Designing a minibinder against SecB

An arginine stands on a helix of the target, the preprotein translocase subunit SecB from Mycoplasmatota, with tyrosines, a proline and threonines nearby. The binder is a minibinder of 82 residues.

Target sequence: MEQKQNIQIRLLGYTVDKISFIANKSFDFKANPKIKMTPKFDREITKIDEQTFIMSLSISFDHPENNIPFFMDVQVSGKFIFTDWETDKFYRIAKSHATSVLYPYVRALVTTVTANANVPPYILPIMNSNILFKDKATR

Starting design: DFDDEEFSFDDPDALENSPLGRRLDELIQEAMAEGGPKANQFVARALERFAQALFDPDGEDAERRLSLIIQELEDFLERIRQ

Folding the sequences together gives this model.
Amino acid sequence: MEQKQNIQIRLLGYTVDKISFIANKSFDFKANPKIKMTPKFDREITKIDEQTFIMSLSISFDHPENNIPFFMDVQVSGKFIFTDWETDKFYRIAKSHATSVLYPYVRALVTTVTANANVPPYILPIMNSNILFKDKATR
Amino acid sequence: DFDDEEFSFDDPDALENSPLGRRLDELIQEAMAEGGPKANQFVARALERFAQALFDPDGEDAERRLSLIIQELEDFLERIRQ
């Protein structure tokens, strides 16, 4: 018996809300042969109506005092429709599924921006348990 | 209670953590290790196509599209390593 099949969550569309990239011109690659980039992940979900919500995912490298080759901030939002919003269990499942759908877009975007910026490209890992999106308060 | 404990995605049934998803990640790491603008752009395009495959509501097309991306990455790596 597979009760998960009764939950229908569909991406209606997505937008890139923000791309910010700033090269760190003072970064010394010779003095820093190993570069550690530690992204911050944020997530926000907004209920639109009884059947729709928006999921926003953000990633940032925004520690100006860190000696890193670039600073970047990316936000993507997706609009989702679902058939069963009313259960608390469904809400957590919907949040997880929507994040899984949007994360690959954020991953691709980060890779595209850094690959075209003539910096060592940065690629986010595939989705795993070490990636913790910090949920922002929702209305 | 705060939402910070919402699960990360170690779900083995998620496409990214499936055998196909793990294979894609291996190939991406290999291509990035080769370096250079062609490898970087190929990886970025592969990730974009994977994200678009997840947009497909049928799900079964996502696995088929992922398999195609994997084959293309394998062919690309074979060519640049000659």
């Amino acid at each position: 018996m597979e009760q998960k099949q009764n939950i229908q969550i569909r991406l209606l569309g997505y937008t890139v809300d923000k791309i910010s990239f700033i090269a760190n011109k003072s970064f010394d690659f010779k003095a820093n042969p190993k570069i550690k980039m530690t992204p911050k992940f944020d997530r926000e979900i907004t209920k639109i109506d009884e059947q729709t919500f928006i999921m926003s995912l953000s990633i940032s490298f925004d520690h100006p005092e860190n000696n890193i080759p670039f600073f970047m901030d990316v936000q993507v939002s997706g609009k989702f429709i679902f058939t069963d919003w009313e259960t608390d269990k469904f809400y957590r499942i919907a949040k997880s599924h929507a994040t899984s759908v949007l994360y690959p877009y954020v991953r691709a975007l980060v890779t595209t921006v850094t690959a075209n910026a003539n910096v060592p490209p940065y690629i986010l890992p595939i989705m795993n348990s070490n990636i913790l999106f910090k949920d922002k308060a929702t209305r | 209670d705060f939402d910070d404990e919402e699960f990360s995605f170690d779900d083995p049934d998620a496409l990214e953590n499936s055998p196909l998803g793990r294979r894609l990640d291996e190939l991406i790491q290999e291509a990035m290790a080769e370096g250079g603008p062609k490898a970087n752009q190929f990886v970025a395009r592969a990730l974009e196509r994977f994200a678009q495959a997840l947009f497909d509501p049928d799900g079964e097309d996502a696995e088929r599209r992922l398999s195609l991306i994997i084959q293309e990455l394998e062919d690309f790596l074979e060519r640049i390593r000659q």

Every complex described here is modelled, and every outcome is a prediction drawn from those models rather than a measurement. Mutations are always in the binder, and each variant is built on the running best and compared with it.

1. Q: Binder L47 and F55 lie in helix 3 of the starting design, which has no reliable placement on the target. Is L47->E + F55->T predicted to be deleterious to binding? A: No, it is predicted to be advantageous, and becomes the running best. E47 forms a salt bridge with the target's R107, hydrogen-bonds to T111 and packs against A108, while T55 hydrogen-bonds to the target's Y105. Polar partners probably fix the helix in place, though neither mutation is tested alone.

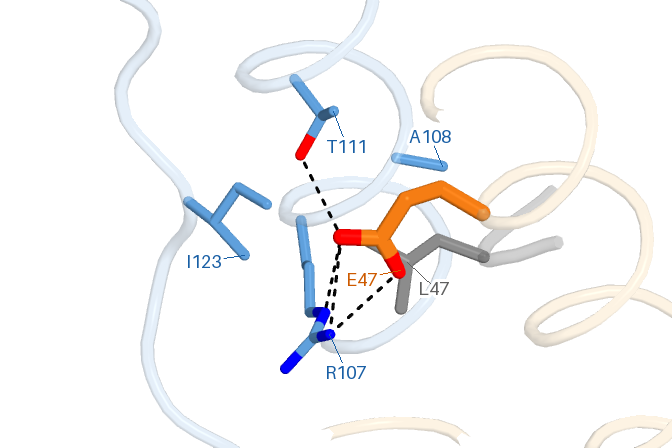
L47->E beside target R107, A108 and T111, with the old side chain gray, the new one orange and the target's residues blue. These views use one predicted model apiece and draw its polar contacts as dashes; the discussion ignores those that don't recur across predictions.

2. Q: Binder E16, in helix 1, rests against the target's I126. True or false: E16->F would boost predicted affinity? A: True, predicted affinity goes up, and F16 is kept. The ring lies against target Y103, R107 and I126, a largely nonpolar patch that likely suits it better than a carboxylate. The pose also shifts, bringing binder F7 onto target I7 and I93, and binder F9 onto H97.

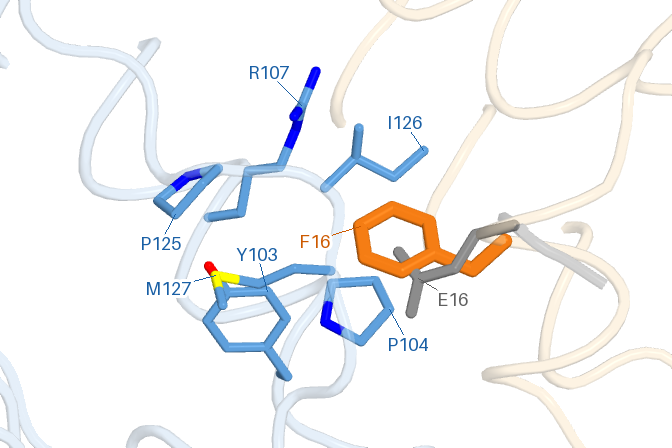
E16->F among target Y103, P104, R107 and I126.

3. Q: Binder I28, in helix 2, grazes the target's R107 and I123, and V43, in helix 3, grazes T111. With I28->M + V43->I, would you expect a stronger or weaker binder? A: Weaker, in the model. M28 remains marginal and I43 reaches target I123. Despite some new contacts elsewhere, binder D13 and E47 lose hydrogen bonds to target S129 and T111, and binder M32 leaves A115. Extra bulk may unsettle the helices.

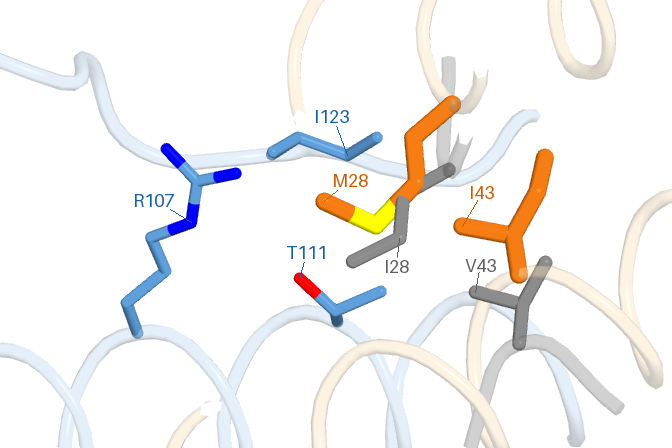
I28->M + V43->I near target R107, T111 and I123.

4. Q: Binder D13, in helix 1, hydrogen-bonds to the target's S100 and S129, while I28 sits at the interface's edge. Is modelled complex formation favoured or disfavoured by D13->E + I28->M? A: Disfavoured. E13 keeps both serine partners and reaches target N128, but binder N17 leaves M127 and binder E47 loses its bond to T111. Lengthening the acid may not be the cause, since M28 is present too.

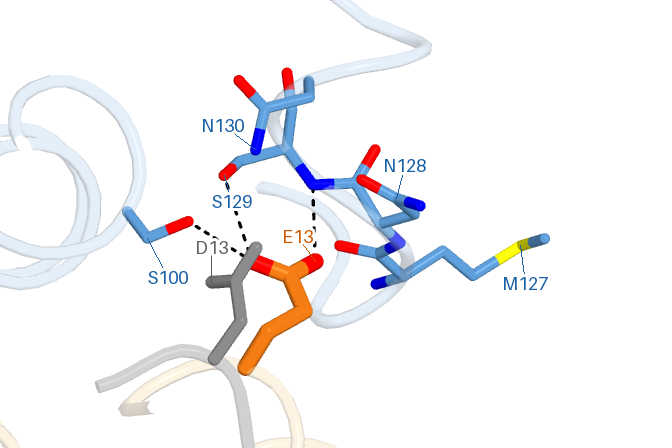
D13->E beside target S100, N128 and S129.

5. Q: Binder F2, in the opening loop, lies against the target's K89 and I93, and E47 pairs with R107. Is F2->H + E47->K predicted to be deleterious? A: Yes, severely so. The model no longer places the binder reliably. Setting a positive lysine against the target's arginine is the likely reason, although H2 may contribute.

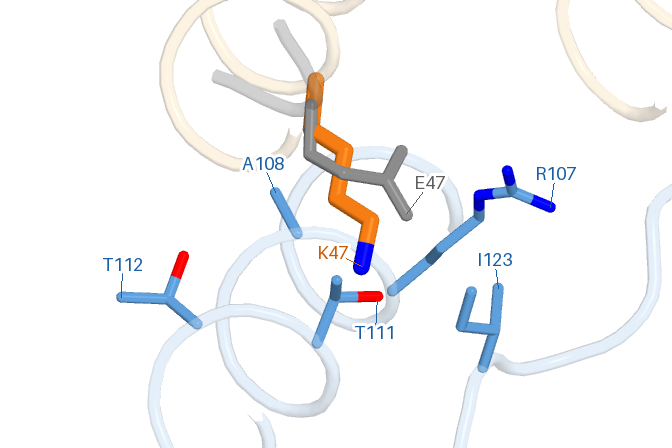
E47->K laid onto the earlier design's pose, near target R107, A108 and T111.

6. Q: Binder F2 touches the target's K89 and I93, and F16 touches Y103, R107 and I126. True or false: F2->M + F16->R would boost predicted affinity? A: False, predicted affinity falls sharply. M2 finds no lasting partner. R16 reaches the target's S100 backbone, P104 and I126 but gives up Y103 and R107, and binder F7 and D13 lose contacts. A charged chain probably replaces the ring poorly, especially near another arginine.

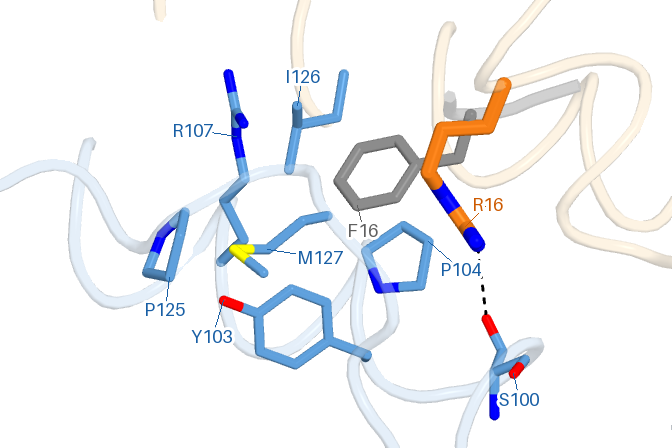
F16->R among target S100, Y103, P104, R107 and I126.

7. Q: If binder F2, which packs against the target's K89 and I93, undergoes F2->Q alone, would you expect a stronger or weaker binder? A: Neither, the prediction is comparable, and the running best stands. Q2 makes no persistent contact, while binder F16 adds target P104. The ring at position 2 seems dispensable, which points to K47 and R16 as the main liabilities in variants 5 and 6.

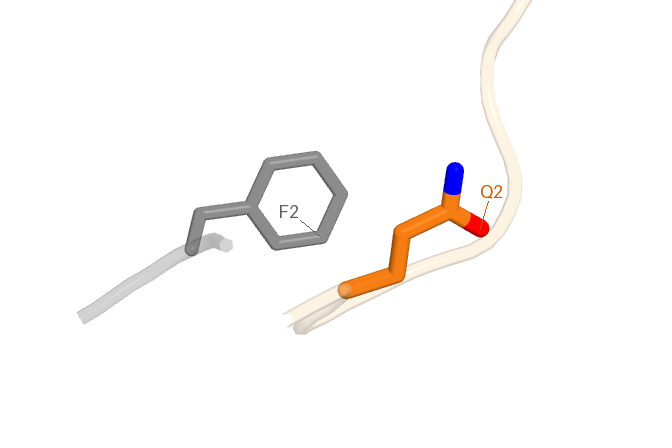
F2->Q with the old binder laid onto the new pose and no target residue close enough to draw.

8. Q: Binder I28 only brushes the target's R107 and I123. Is modelled complex formation favoured or disfavoured by I28->M alone? A: Disfavoured. M28 brushes the same residues and binder F16 gains target P104, so the contacts do not explain the decline. Isoleucine may support the binder's own fold better. This mutation could also account for the losses in variants 3 and 4.

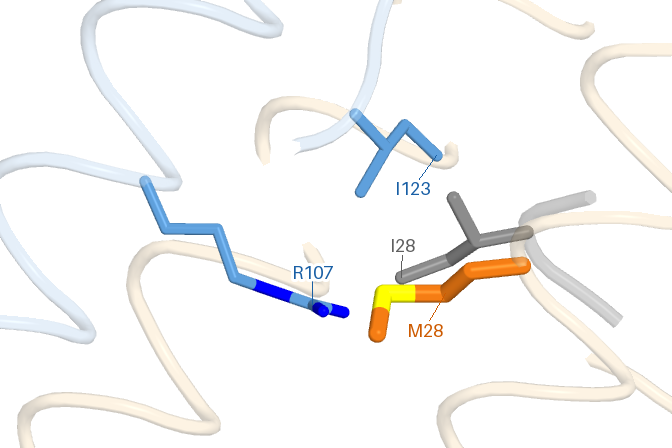
I28->M near target R107 and I123.

9. Q: Binder D4, in the opening loop, has no regular partner, and V43 grazes the target's T111. Is D4->K + V43->R predicted to be deleterious? A: Yes, strongly, and no dependable pose remains. A long, charged side chain at 43 may not fit between the helices, and both mutations add positive charge to a binder facing the target's R107. Their effects cannot be separated.

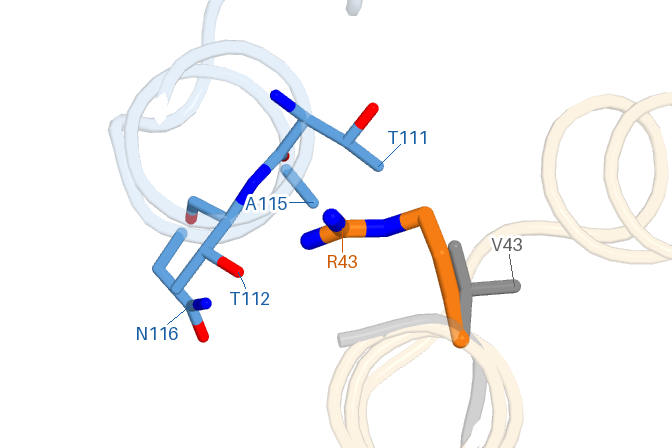
V43->R laid onto the earlier design's pose, near target T111, T112, A115 and N116.

10. Q: Binder F9, in the loop, lies on the target's I93 and H97. In helix 3, P37 has no regular partner and A51 meets target P104 and Y105. True or false: F9->E + P37->R + A51->K would boost predicted affinity? A: False, predicted affinity goes down. E9 loses its partners, R37 finds none, and K51 adds target A108. Binder F16 leaves R107, and binder E47 loses its bond to T111. Removing the ring and crowding position 51 are both plausible costs.

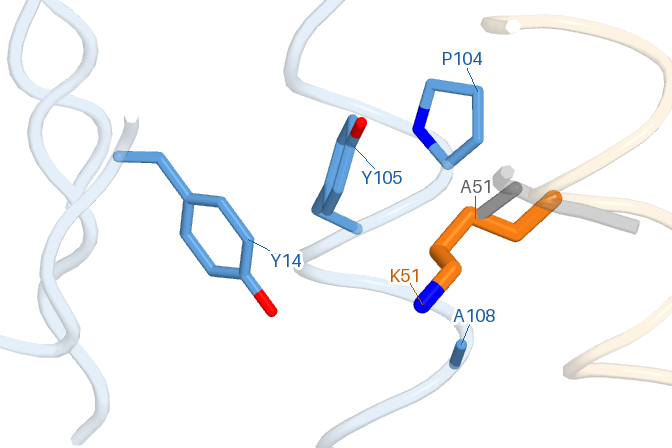
A51->K beside target P104, Y105 and A108.

11. Q: In helix 3, binder A44 sits against the target's T112, and F50 lightly touches R107 and I126. With A44->R + F50->Y, would you expect a stronger or weaker binder? A: Much weaker in the model, which loses any reliable placement. Arginine probably overfills a space suited to alanine, though burying a tyrosine hydroxyl could also hurt.

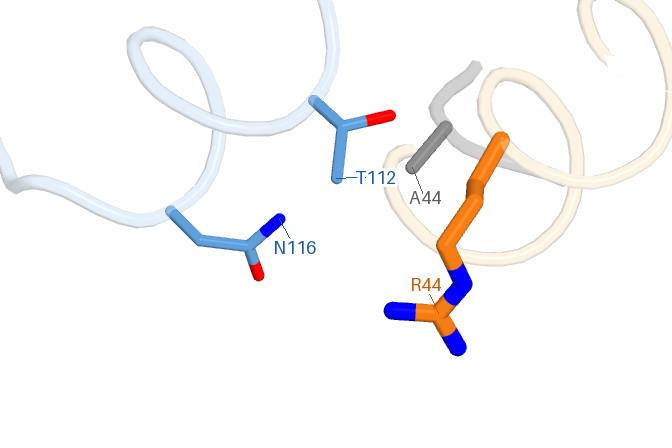
A44->R near target T112 and N116.

12. Q: Binder S8, in the loop, skims the target's N6, and V43 skims T111. Is modelled complex formation favoured or disfavoured by S8->N + V43->H? A: Strongly disfavoured, with no trustworthy pose. Every larger residue tried at 43 appears in a losing variant, suggesting limited room, but each comes with another mutation.

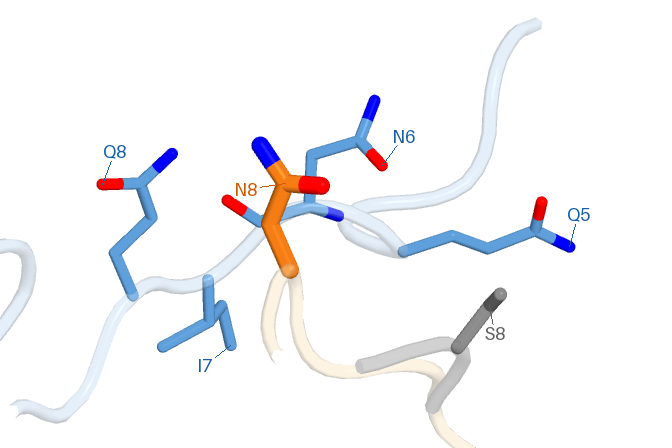
S8->N laid onto the earlier design's pose, near target Q5, N6, I7 and Q8.

13. Q: In helix 3, binder N40 hydrogen-bonds to the backbone of the target's A115, and L54 packs against P104. Is N40->V + L54->V predicted to be deleterious? A: No, it is predicted to be advantageous, and both are kept. V40 trades the hydrogen bond for packing against target A115 and N116. V54 still meets P104, now joined by binder F16, although binder D13 loses a bond to S129. Compact nonpolar side chains may let the helix settle more snugly.

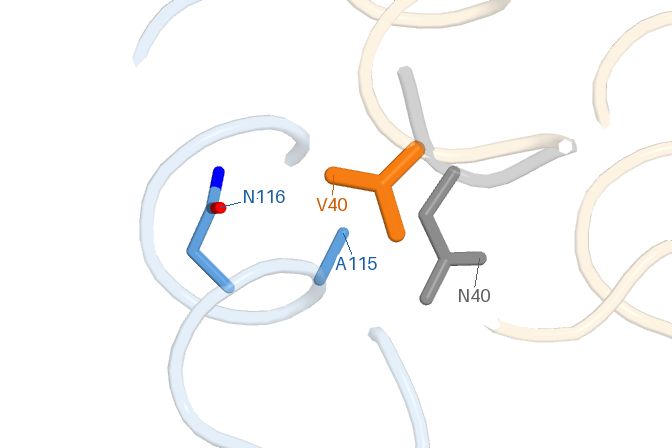
N40->V beside target A115 and N116.

14. Q: Binder Q29, in helix 2, lies on the target's I123, P37 has no regular partner, and E48, in helix 3, just reaches A108. True or false: Q29->H + P37->R + E48->L would boost predicted affinity? A: True, predicted affinity goes up, and all three are carried forward. H29 keeps target I123, R37 stays free, L48 packs against Y105, and binder D13 regains its bond to S129. Leucine against an aromatic ring is an appealing explanation, but it is not isolated.

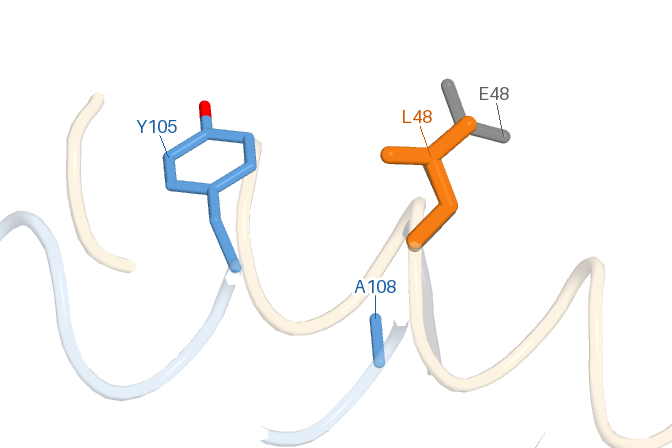
E48->L beside target Y105 and A108.

15. Q: Binder F2 now has no lasting contact, its loop neighbour E6 skims the target's N6 and I7, and A51 meets P104 and Y105. With F2->H + E6->S + A51->K, would you expect a stronger or weaker binder? A: Far weaker, by prediction. H2 brushes target K4 and S6 has no partner. K51 keeps its neighbours, but binder L48 and T55 lose target Y105, and T55 also loses V101. Lysine may wedge this end of the helix away, consistent with variant 10.

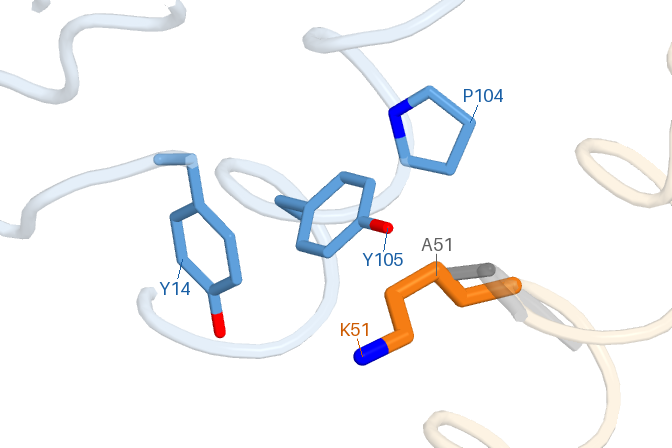
A51->K near target Y14, P104 and Y105.

16. Q: Binder F7 lies on the target's I7 and I93, D13 bonds to S100 and S129, and F16 covers Y103, P104 and I126. Is modelled complex formation favoured or disfavoured by F7->V + D13->H + F16->V? A: Heavily disfavoured. V7 loses its partners, H13 only brushes target S100, V16 retains only I126, and binder M32 leaves A115. Smaller nonpolar residues and missing hydrogen bonds probably share the cost.

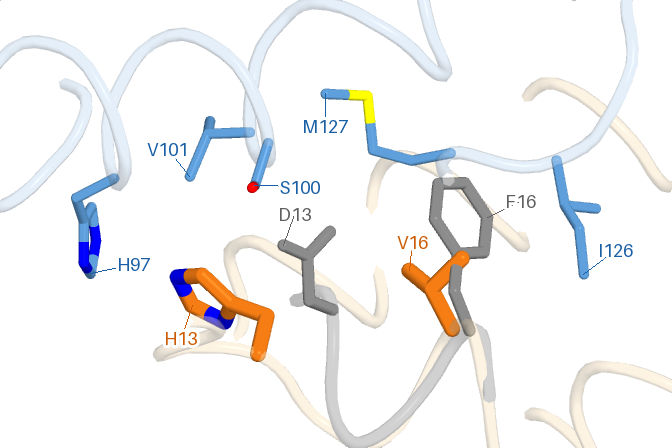
D13->H + F16->V with the old binder laid onto the new pose, near target H97, S100, V101 and I126.

The overall best is variant 14, which has a confidently modelled interface and is predicted to bind far better than the start. It carries E16->F + Q29->H + P37->R + N40->V + L47->E + E48->L + L54->V + F55->T.

Final design: DFDDEEFSFDDPDALFNSPLGRRLDELIHEAMAEGGRKAVQFVARAELRFAQAVTDPDGEDAERRLSLIIQELEDFLERIRQ

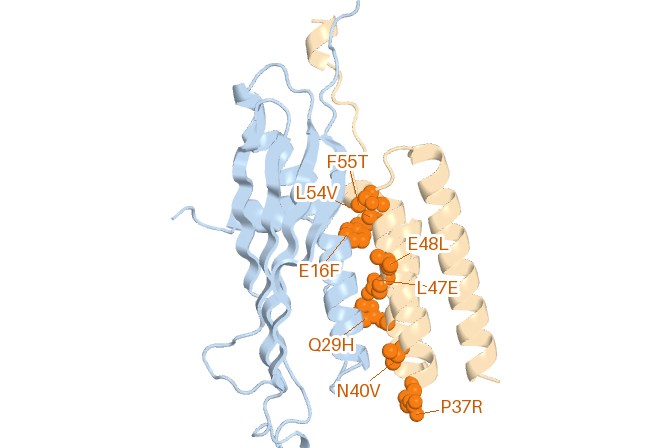
The final complex, with the target pale blue, the binder pale orange and side chains that differ from the start as orange spheres.

The predictions favor acids facing the target's R107, supplied by binder E47 and D25, and a hydrogen-bonding acid at binder 13 for target S100 and S129. They favor an aromatic ring at binder 16 over target Y103, P104 and I126, with rings at 7 and 9 covering I7, I93 and H97. Binder H29 and M32 cover target I123.

Along helix 3, the models prefer compact side chains: valine at 40 and 54 against target A115 and P104, and alanine at 44 and 51 against T112 and P104. Binder L48 and the hydroxyl-bearing T55 flank target Y105. Binder position 2 tolerates glutamine, whereas methionine at 28 is disfavoured on its own. The predictions also argue against positive residues at binder 16 or 47 and extra bulk at 43, 44 or 51, although that evidence comes from combined mutations.